Researcher: One arginine on a strand of our target, the protein component of bacterial ribonuclease P, meets both chains of this antibody Fv.

The target sequence is: MGKLSERLTKKEIDELMREGIKIREKSLTFIYKKKESLKVAFIPVGTKKAVERNRLKRKVREIFLKYQDSFKKIWIAIIIPPFVIKRDNLVISKDFERFLWRLKNEEVDININ

The starting design is: VH: QVQLQESGPGLVKPSETLSLTCTVSGFSVSDYNLHWVRQAPGKGLEWLGVIYHSGDTSYNTPFTSRLTISVDTSKNQFSLKLSSVTAADTAVYYCARENQRASDHWGQGTLVTVSS VL: EIVLTQSPDFQSVTPKEKVTITCRASQSVYYFLHWYQQKPDQSPKLLIKHADILESGIPSRFSGSGSGTDFTLTINSLEAEDAATYYCQQSFMLPDTFGQGTKLEIK

Folding the sequences together gives this model.
Amino acid sequence: MGKLSERLTKKEIDELMREGIKIREKSLTFIYKKKESLKVAFIPVGTKKAVERNRLKRKVREIFLKYQDSFKKIWIAIIIPPFVIKRDNLVISKDFERFLWRLKNEEVDININ
Amino acid sequence: QVQLQESGPGLVKPSETLSLTCTVSGFSVSDYNLHWVRQAPGKGLEWLGVIYHSGDTSYNTPFTSRLTISVDTSKNQFSLKLSSVTAADTAVYYCARENQRASDHWGQGTLVTVSS
Amino acid sequence: EIVLTQSPDFQSVTPKEKVTITCRASQSVYYFLHWYQQKPDQSPKLLIKHADILESGIPSRFSGSGSGTDFTLTINSLEAEDAATYYCQQSFMLPDTFGQGTKLEIK
């Protein structure tokens, strides 16, 4: 497995939330900027309970790890709604694949941004 | 130039299916998330649903059993079907394009009246 | 679902005055709050995206502020053409929702 990506700081997350490119997929929202290294934040929303927030983070992080090598030189904040806890892992994985497709095509179709 | 235009019948009988098409130009339907929003006469805006660039959909809760949003990439169109309509479904129907989570372009809207 | 409550529902205003419209969300929507203008018999038009970013082609007399739950749309010197209904919208969590609208009329 190796080391995971570095974590985004509070200031870096605020920068992404304000300035980042925002892509809504069916289950997740990805907010990103091109940078010098890979940094990722998993941001559960709509639930106050720490146990539920940690379960959401862990679920999405475990799926992200399958795609980690496909992400380079990018900061990503991943917004995770509460319903994701019950959503099939394959549906969540498809969101990552669709996001990767959009990142690849951003260089050839500026209207996506 | 980005444009969206709704088309379809303006009058639908109760219990029948309302069917509308949004024709777009200046962009591909496969590159954006696309929305339907409606507005009953003299009322506010009501979000109906979205079709994602992938072809997946999400619908507002009251409409999940009656609403279908679909896309035809070869015609650069997306469509709305709302079954079992009543007078409460009388509204102006808008299609809109999502860009970075905001609806940056809207069609002109088309009034659909549900009346016997 | 996230409820957006606008204030006021209606305002009759004099040209050149400053107008402030508020939108309160029932829970945080971060910066995923947008403002639309709808003139009579027209479709909505995006004014402000992400709380405070002016859409291209919109006059600079319009501005937005806020984050989280409390948002404000400001028109700094009202023009007659600004008579319209204004809606806030959140796109943070499905279903997307709109405020009930604020109707501005010219005295």

Modeller: That is target R24, which forms salt bridges with heavy E98 and light D96. All structures and outcomes here are computed predictions, not measurements. Numbering runs sequentially along each chain. Binder residues are marked heavy or light, and the baseline is the best design so far.

Researcher: What does light F92L do in CDR-L3?

Modeller: It is expected to enhance affinity greatly and becomes the baseline. Phenylalanine rests against target V45 and I79, while leucine keeps only V45. However, light M93 now reaches target V45 and G46, and light Y31 hydrogen-bonds to target D14. The smaller hydrophobic side chain may let the loops settle better.

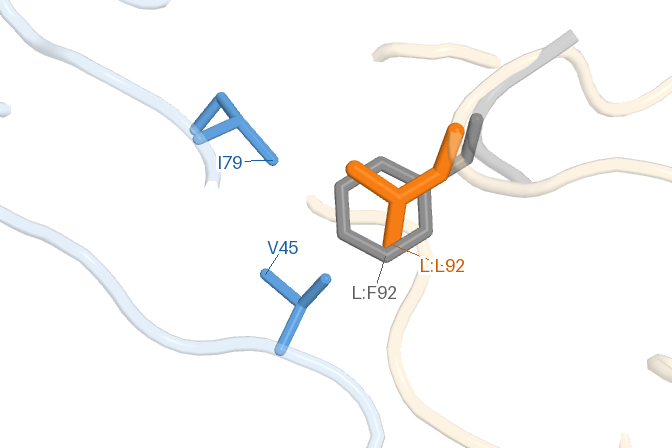
Light F92L beside target V45 and I79, with the old side chain gray, the new one orange and target residues blue. These views use one predicted model apiece and draw its polar contacts as dashes; a bond that most other predictions lack is treated as absent in the text.

Researcher: And heavy D56W, in CDR-H2?

Modeller: This is expected to reduce affinity sharply. Tryptophan still touches target K26 but gives up the salt bridge to target R98, and the heavy T57 backbone loses its hydrogen bond to K26. Bulk seems a poor replacement for complementary charge.

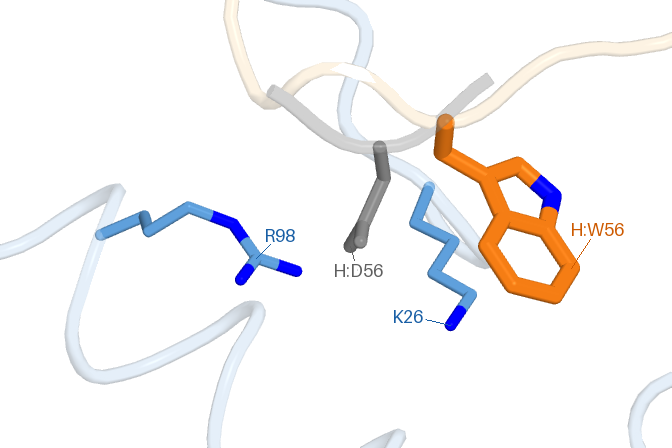
Heavy D56W with target K26 and R98.

Researcher: What about light F32V in CDR-L1?

Modeller: A large reduction in affinity is expected. Phenylalanine lies against target K22 and I31, and valine may be too short to fill that space. The variant has no reliable predicted placement, so its contacts are unknown.

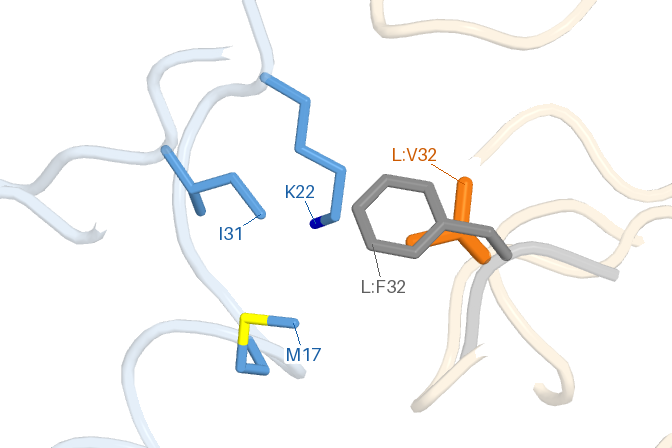
Light F32V with target M17, K22 and I31.

Researcher: How does light L94V fare in CDR-L3?

Modeller: It is expected to reduce affinity. Both side chains only graze target R24, while neighbouring light M93 trades target G46 for P81. These contacts don't clearly explain the loss.

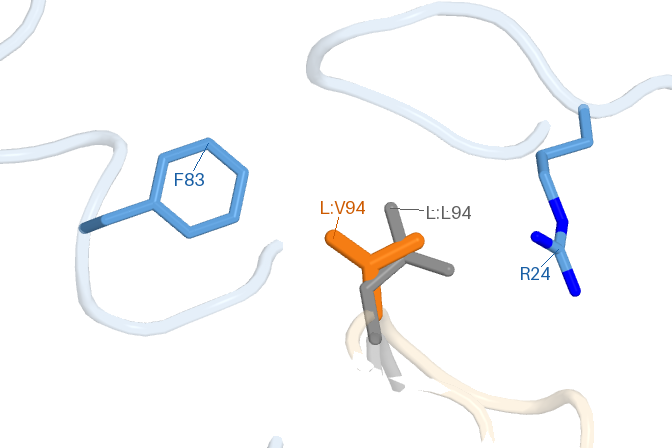
Light L94V with target R24 and F83.

Researcher: What happens with heavy S54W in CDR-H2?

Modeller: Expected affinity falls steeply. Serine touches target R98, and tryptophan adds target E25 and K26. But hydrogen bonds disappear between heavy N33 and the target R24 backbone, and between heavy H53 and target E25. The large ring probably displaces its neighbours.

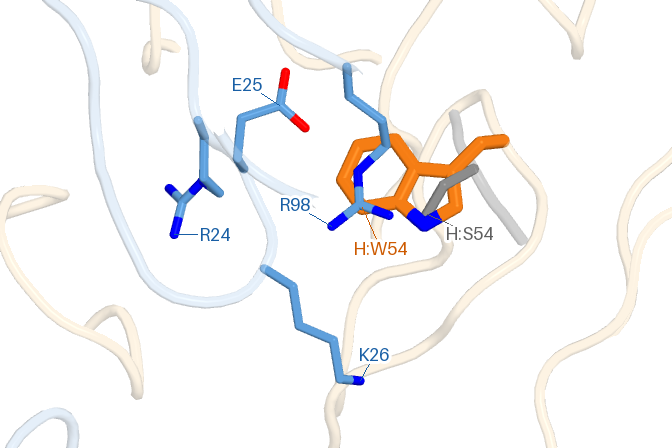
Heavy S54W with target R24, E25, K26 and R98.

Researcher: And light D96W in CDR-L3?

Modeller: That is expected to reduce affinity severely. It removes a carboxylate paired with target R24, and no dependable binding arrangement emerges. Lost charge, added bulk or both could be responsible.

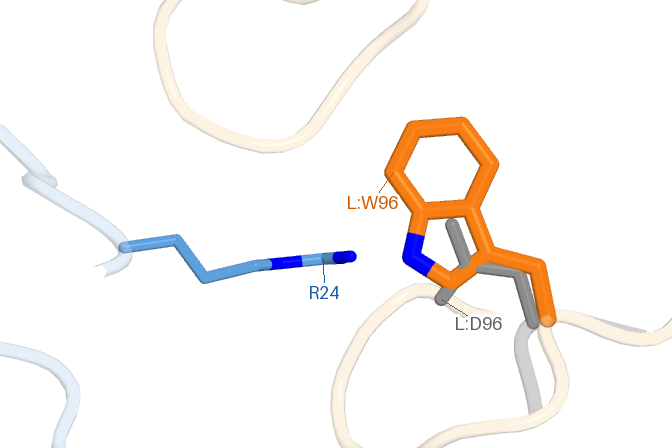
Light D96W laid onto the earlier design's pose, beside target R24.

Researcher: What does heavy N33D do in CDR-H1?

Modeller: Reduced affinity is expected. Aspartate gains a salt bridge to target R102 but loses asparagine's hydrogen bond to the target R24 backbone. Light S91 also loses its backbone bond to R24. The new charge pair apparently cannot repay that disruption.

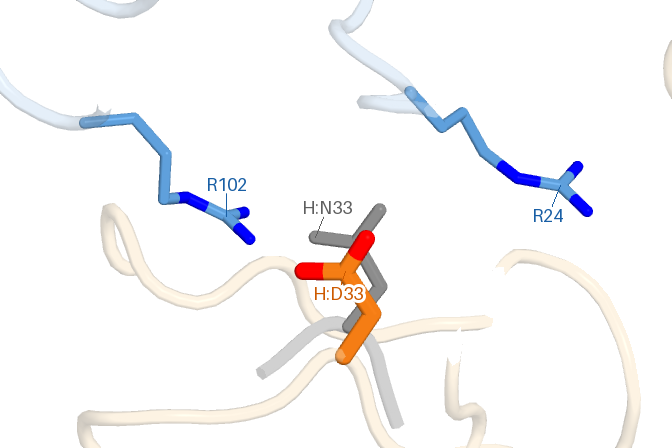
Heavy N33D with target R24 and R102.

Researcher: How about heavy R101Y in CDR-H3?

Modeller: This substitution is expected to enhance affinity and joins light F92L in the baseline. Arginine hydrogen-bonds to target T29 but puts a positive charge near target R24. Tyrosine instead bonds to the target G20 backbone and leans on target K22, while light Q27 and H50 gain bonds to the backbones of target G46 and M17. Relief of repulsion and the new bonds may both contribute.

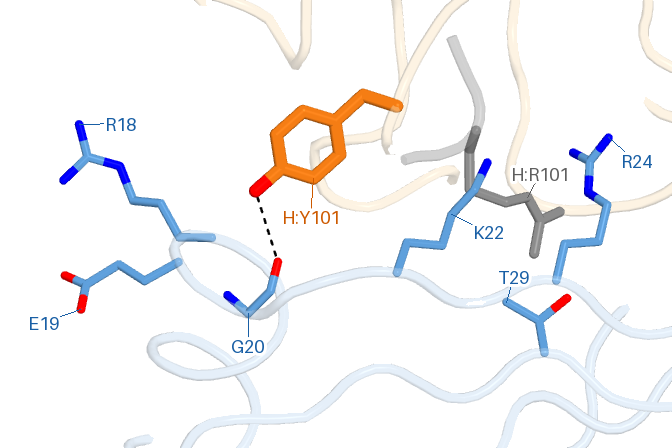
Heavy R101Y with target G20, K22, R24 and T29.

Researcher: And light Y31H in CDR-L1?

Modeller: It is expected to reduce affinity greatly. Tyrosine spans target D14, M17 and R18, hydrogen-bonding to D14. Histidine touches and bonds to R18 alone, suggesting that its smaller ring covers too little of this helix.

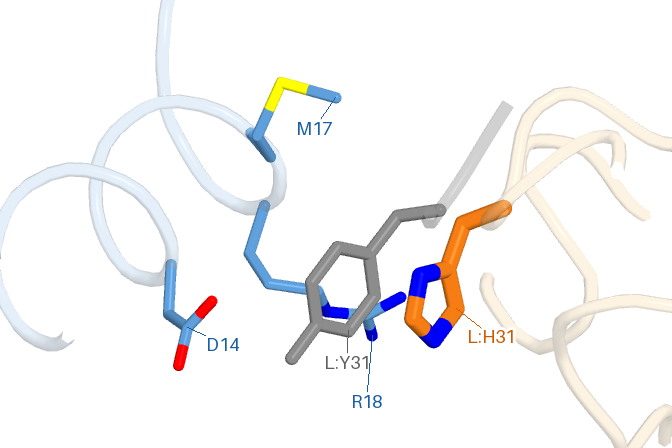
Light Y31H with target D14, M17 and R18.

Researcher: What about heavy D56Q?

Modeller: A steep reduction in affinity is predicted. Glutamine touches target K26 and R98 but cannot form aspartate's salt bridge, and contacts elsewhere hold. Together with the tryptophan variant, this points to the negative charge as what matters here.

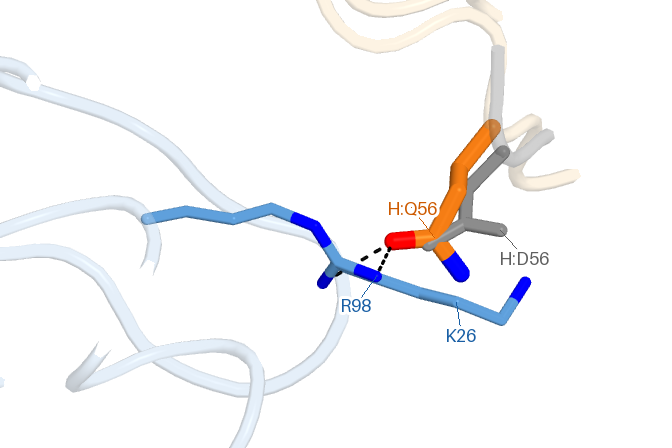
Heavy D56Q with target K26 and R98.

Researcher: How does heavy H35V fare in CDR-H1?

Modeller: It is expected to reduce affinity substantially. Histidine only brushes target R24, and valine makes no lasting contact. Heavy Y101 and light H50 lose hydrogen bonds to the target backbone, so histidine may support the interface indirectly.

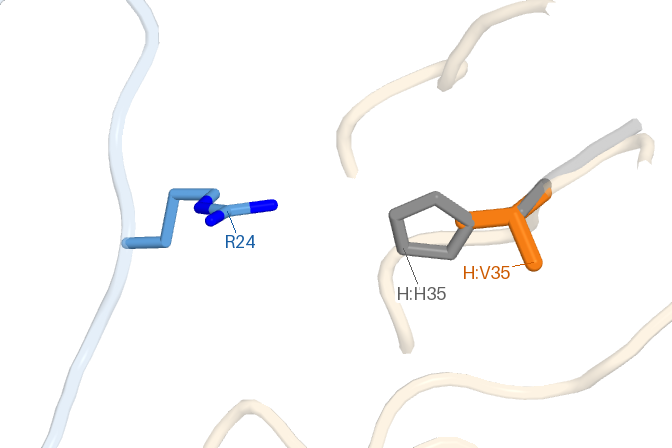
Heavy H35V with target R24.

Researcher: And light Y30M in CDR-L1?

Modeller: Expected affinity is much reduced. Either side chain touches target M17, but with methionine, heavy H53, heavy Y101 and light Q27 lose hydrogen bonds to the target. The rigid ring perhaps helps orient the Fv.

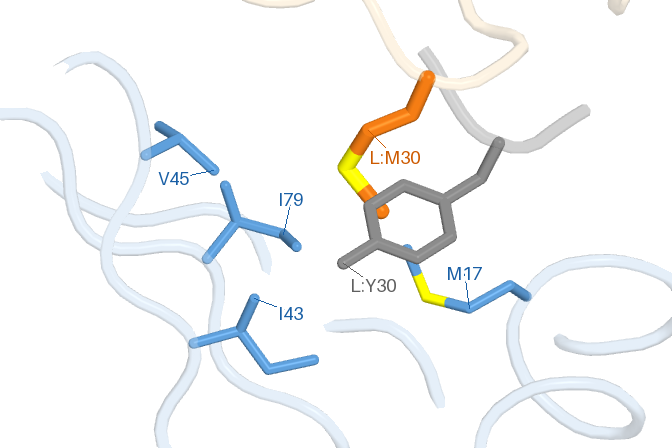
Light Y30M with target M17, I43, V45 and I79.

Researcher: What does heavy S54W do on the present baseline?

Modeller: Again it is expected to reduce affinity sharply. Tryptophan extends from target R98 onto E25 and K26, and the same heavy N33 and H53 hydrogen bonds vanish. Crowding remains the likely cause.

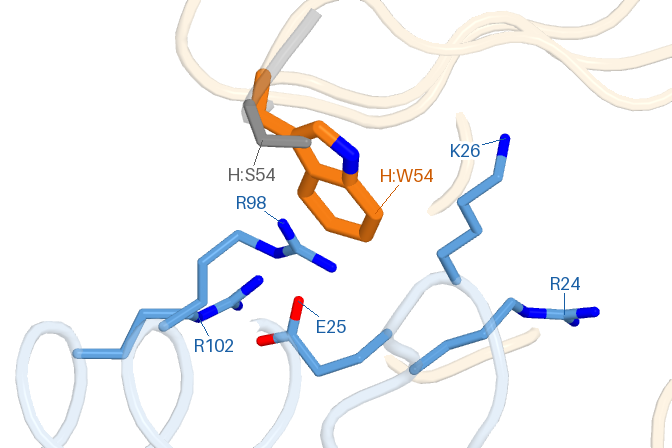
Heavy S54W with target R24, E25, K26, R98 and R102.

Researcher: What about heavy N99G in CDR-H3?

Modeller: Enhanced affinity is expected, so this variant becomes the baseline. Neither residue makes steady contact with the target, although light Y30 now reaches target I43. Glycine may allow a more comfortable loop shape, but the contacts alone don't establish that.

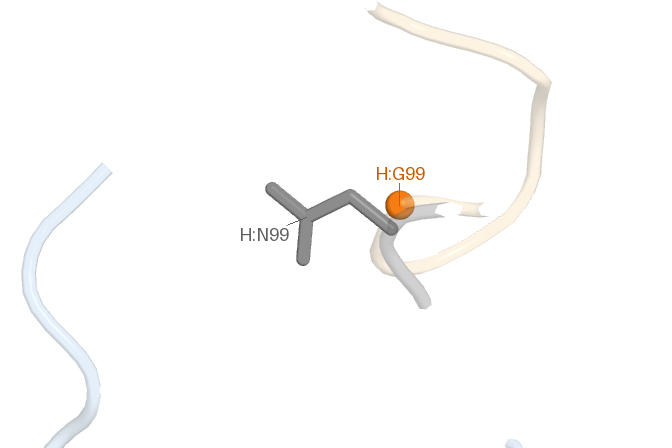
Heavy N99G, with no target residue close enough to be drawn.

Researcher: And light S91D in CDR-L3?

Modeller: Predicted affinity is about the same, so serine stays. A salt bridge replaces the hydrogen bonds to target K22, and the backbone bond to target R24 persists. This looks like an even exchange of polar interactions.

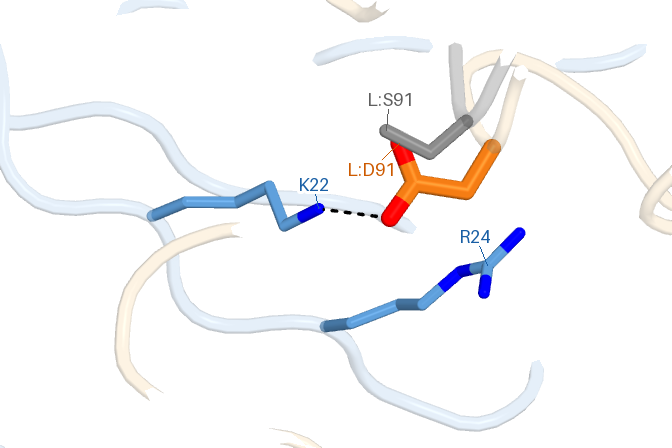
Light S91D with target K22 and R24.

Researcher: How does heavy Q100S fare in CDR-H3?

Modeller: It is expected to leave affinity essentially unchanged, and the baseline stands. Glutamine rests on target I21, whereas serine just skims target K22. The I21 contact seems to contribute little.

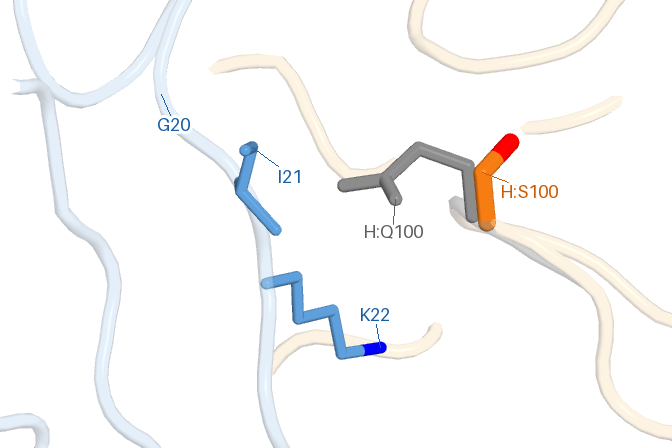
Heavy Q100S with target G20, I21 and K22.

Researcher: What happens with heavy H53Q in CDR-H2?

Modeller: Little change in affinity is expected, and histidine remains. Glutamine keeps touching target R102 but lacks histidine's hydrogen bonds to target E25 and R102. Those bonds appear dispensable on their own.

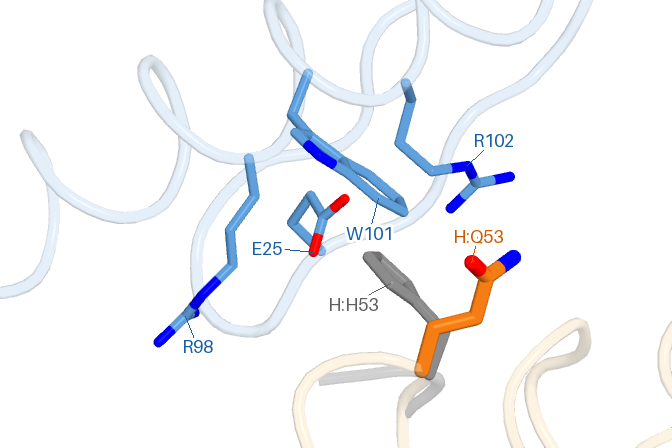
Heavy H53Q with target E25, R98, W101 and R102.

Researcher: And heavy E98D in CDR-H3?

Modeller: Expected affinity holds roughly level, so glutamate is retained. The shorter aspartate loses the salt bridge to target R24 and finds no stable replacement. The contacts don't explain why this is tolerated.

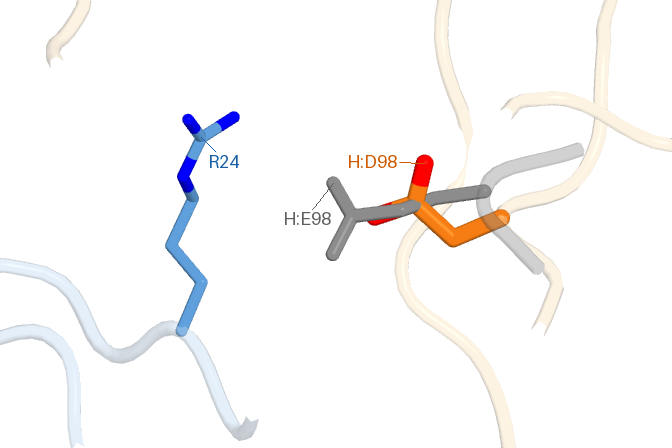
Heavy E98D with target R24.

Researcher: Which design comes out best overall?

Modeller: The one combining light F92L, heavy R101Y and heavy N99G. Together they are expected to enhance affinity greatly over the start, and the interface is predicted with confidence.

Its sequence is: VH: QVQLQESGPGLVKPSETLSLTCTVSGFSVSDYNLHWVRQAPGKGLEWLGVIYHSGDTSYNTPFTSRLTISVDTSKNQFSLKLSSVTAADTAVYYCAREGQYASDHWGQGTLVTVSS VL: EIVLTQSPDFQSVTPKEKVTITCRASQSVYYFLHWYQQKPDQSPKLLIKHADILESGIPSRFSGSGSGTDFTLTINSLEAEDAATYYCQQSLMLPDTFGQGTKLEIK

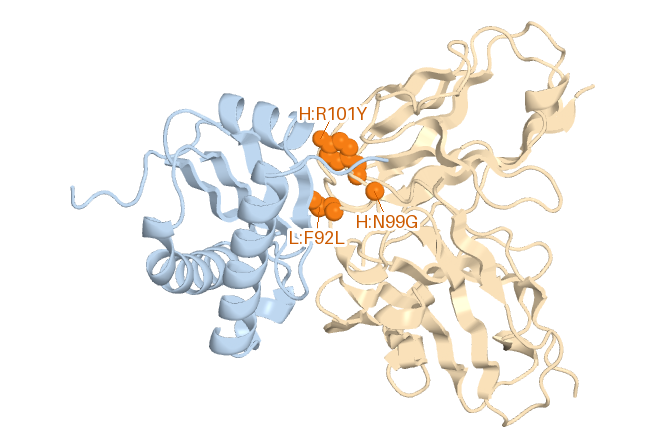
The whole final complex, with the target pale blue, the binder pale orange and side chains that differ from the start as orange spheres.

Researcher: What does this target want from a binder?

Modeller: The predictions favor well-placed acids facing its arginines: light D96 at target R24 and heavy D56 at target R98. Around R24, they also prefer asparagine at heavy 33 and tyrosine over arginine at heavy 101. Not every salt bridge counts, since gaining one at light 91 or losing one at heavy 98 changes little.

Across the patch around target M17, they favor the aromatic run of light Y30, Y31 and F32. Leucine is preferred at light 92, against hydrophobic target V45 and I79, and at light 94. Histidine at heavy 35 and glycine at heavy 99 seem to help indirectly, while heavy 53 and 100 each tolerate another polar residue.

The predictions argue against tryptophan at heavy 54, heavy 56 or light 96, neutralizing heavy 56, shrinking the CDR-L1 aromatics, and placing positive charge beside target R24.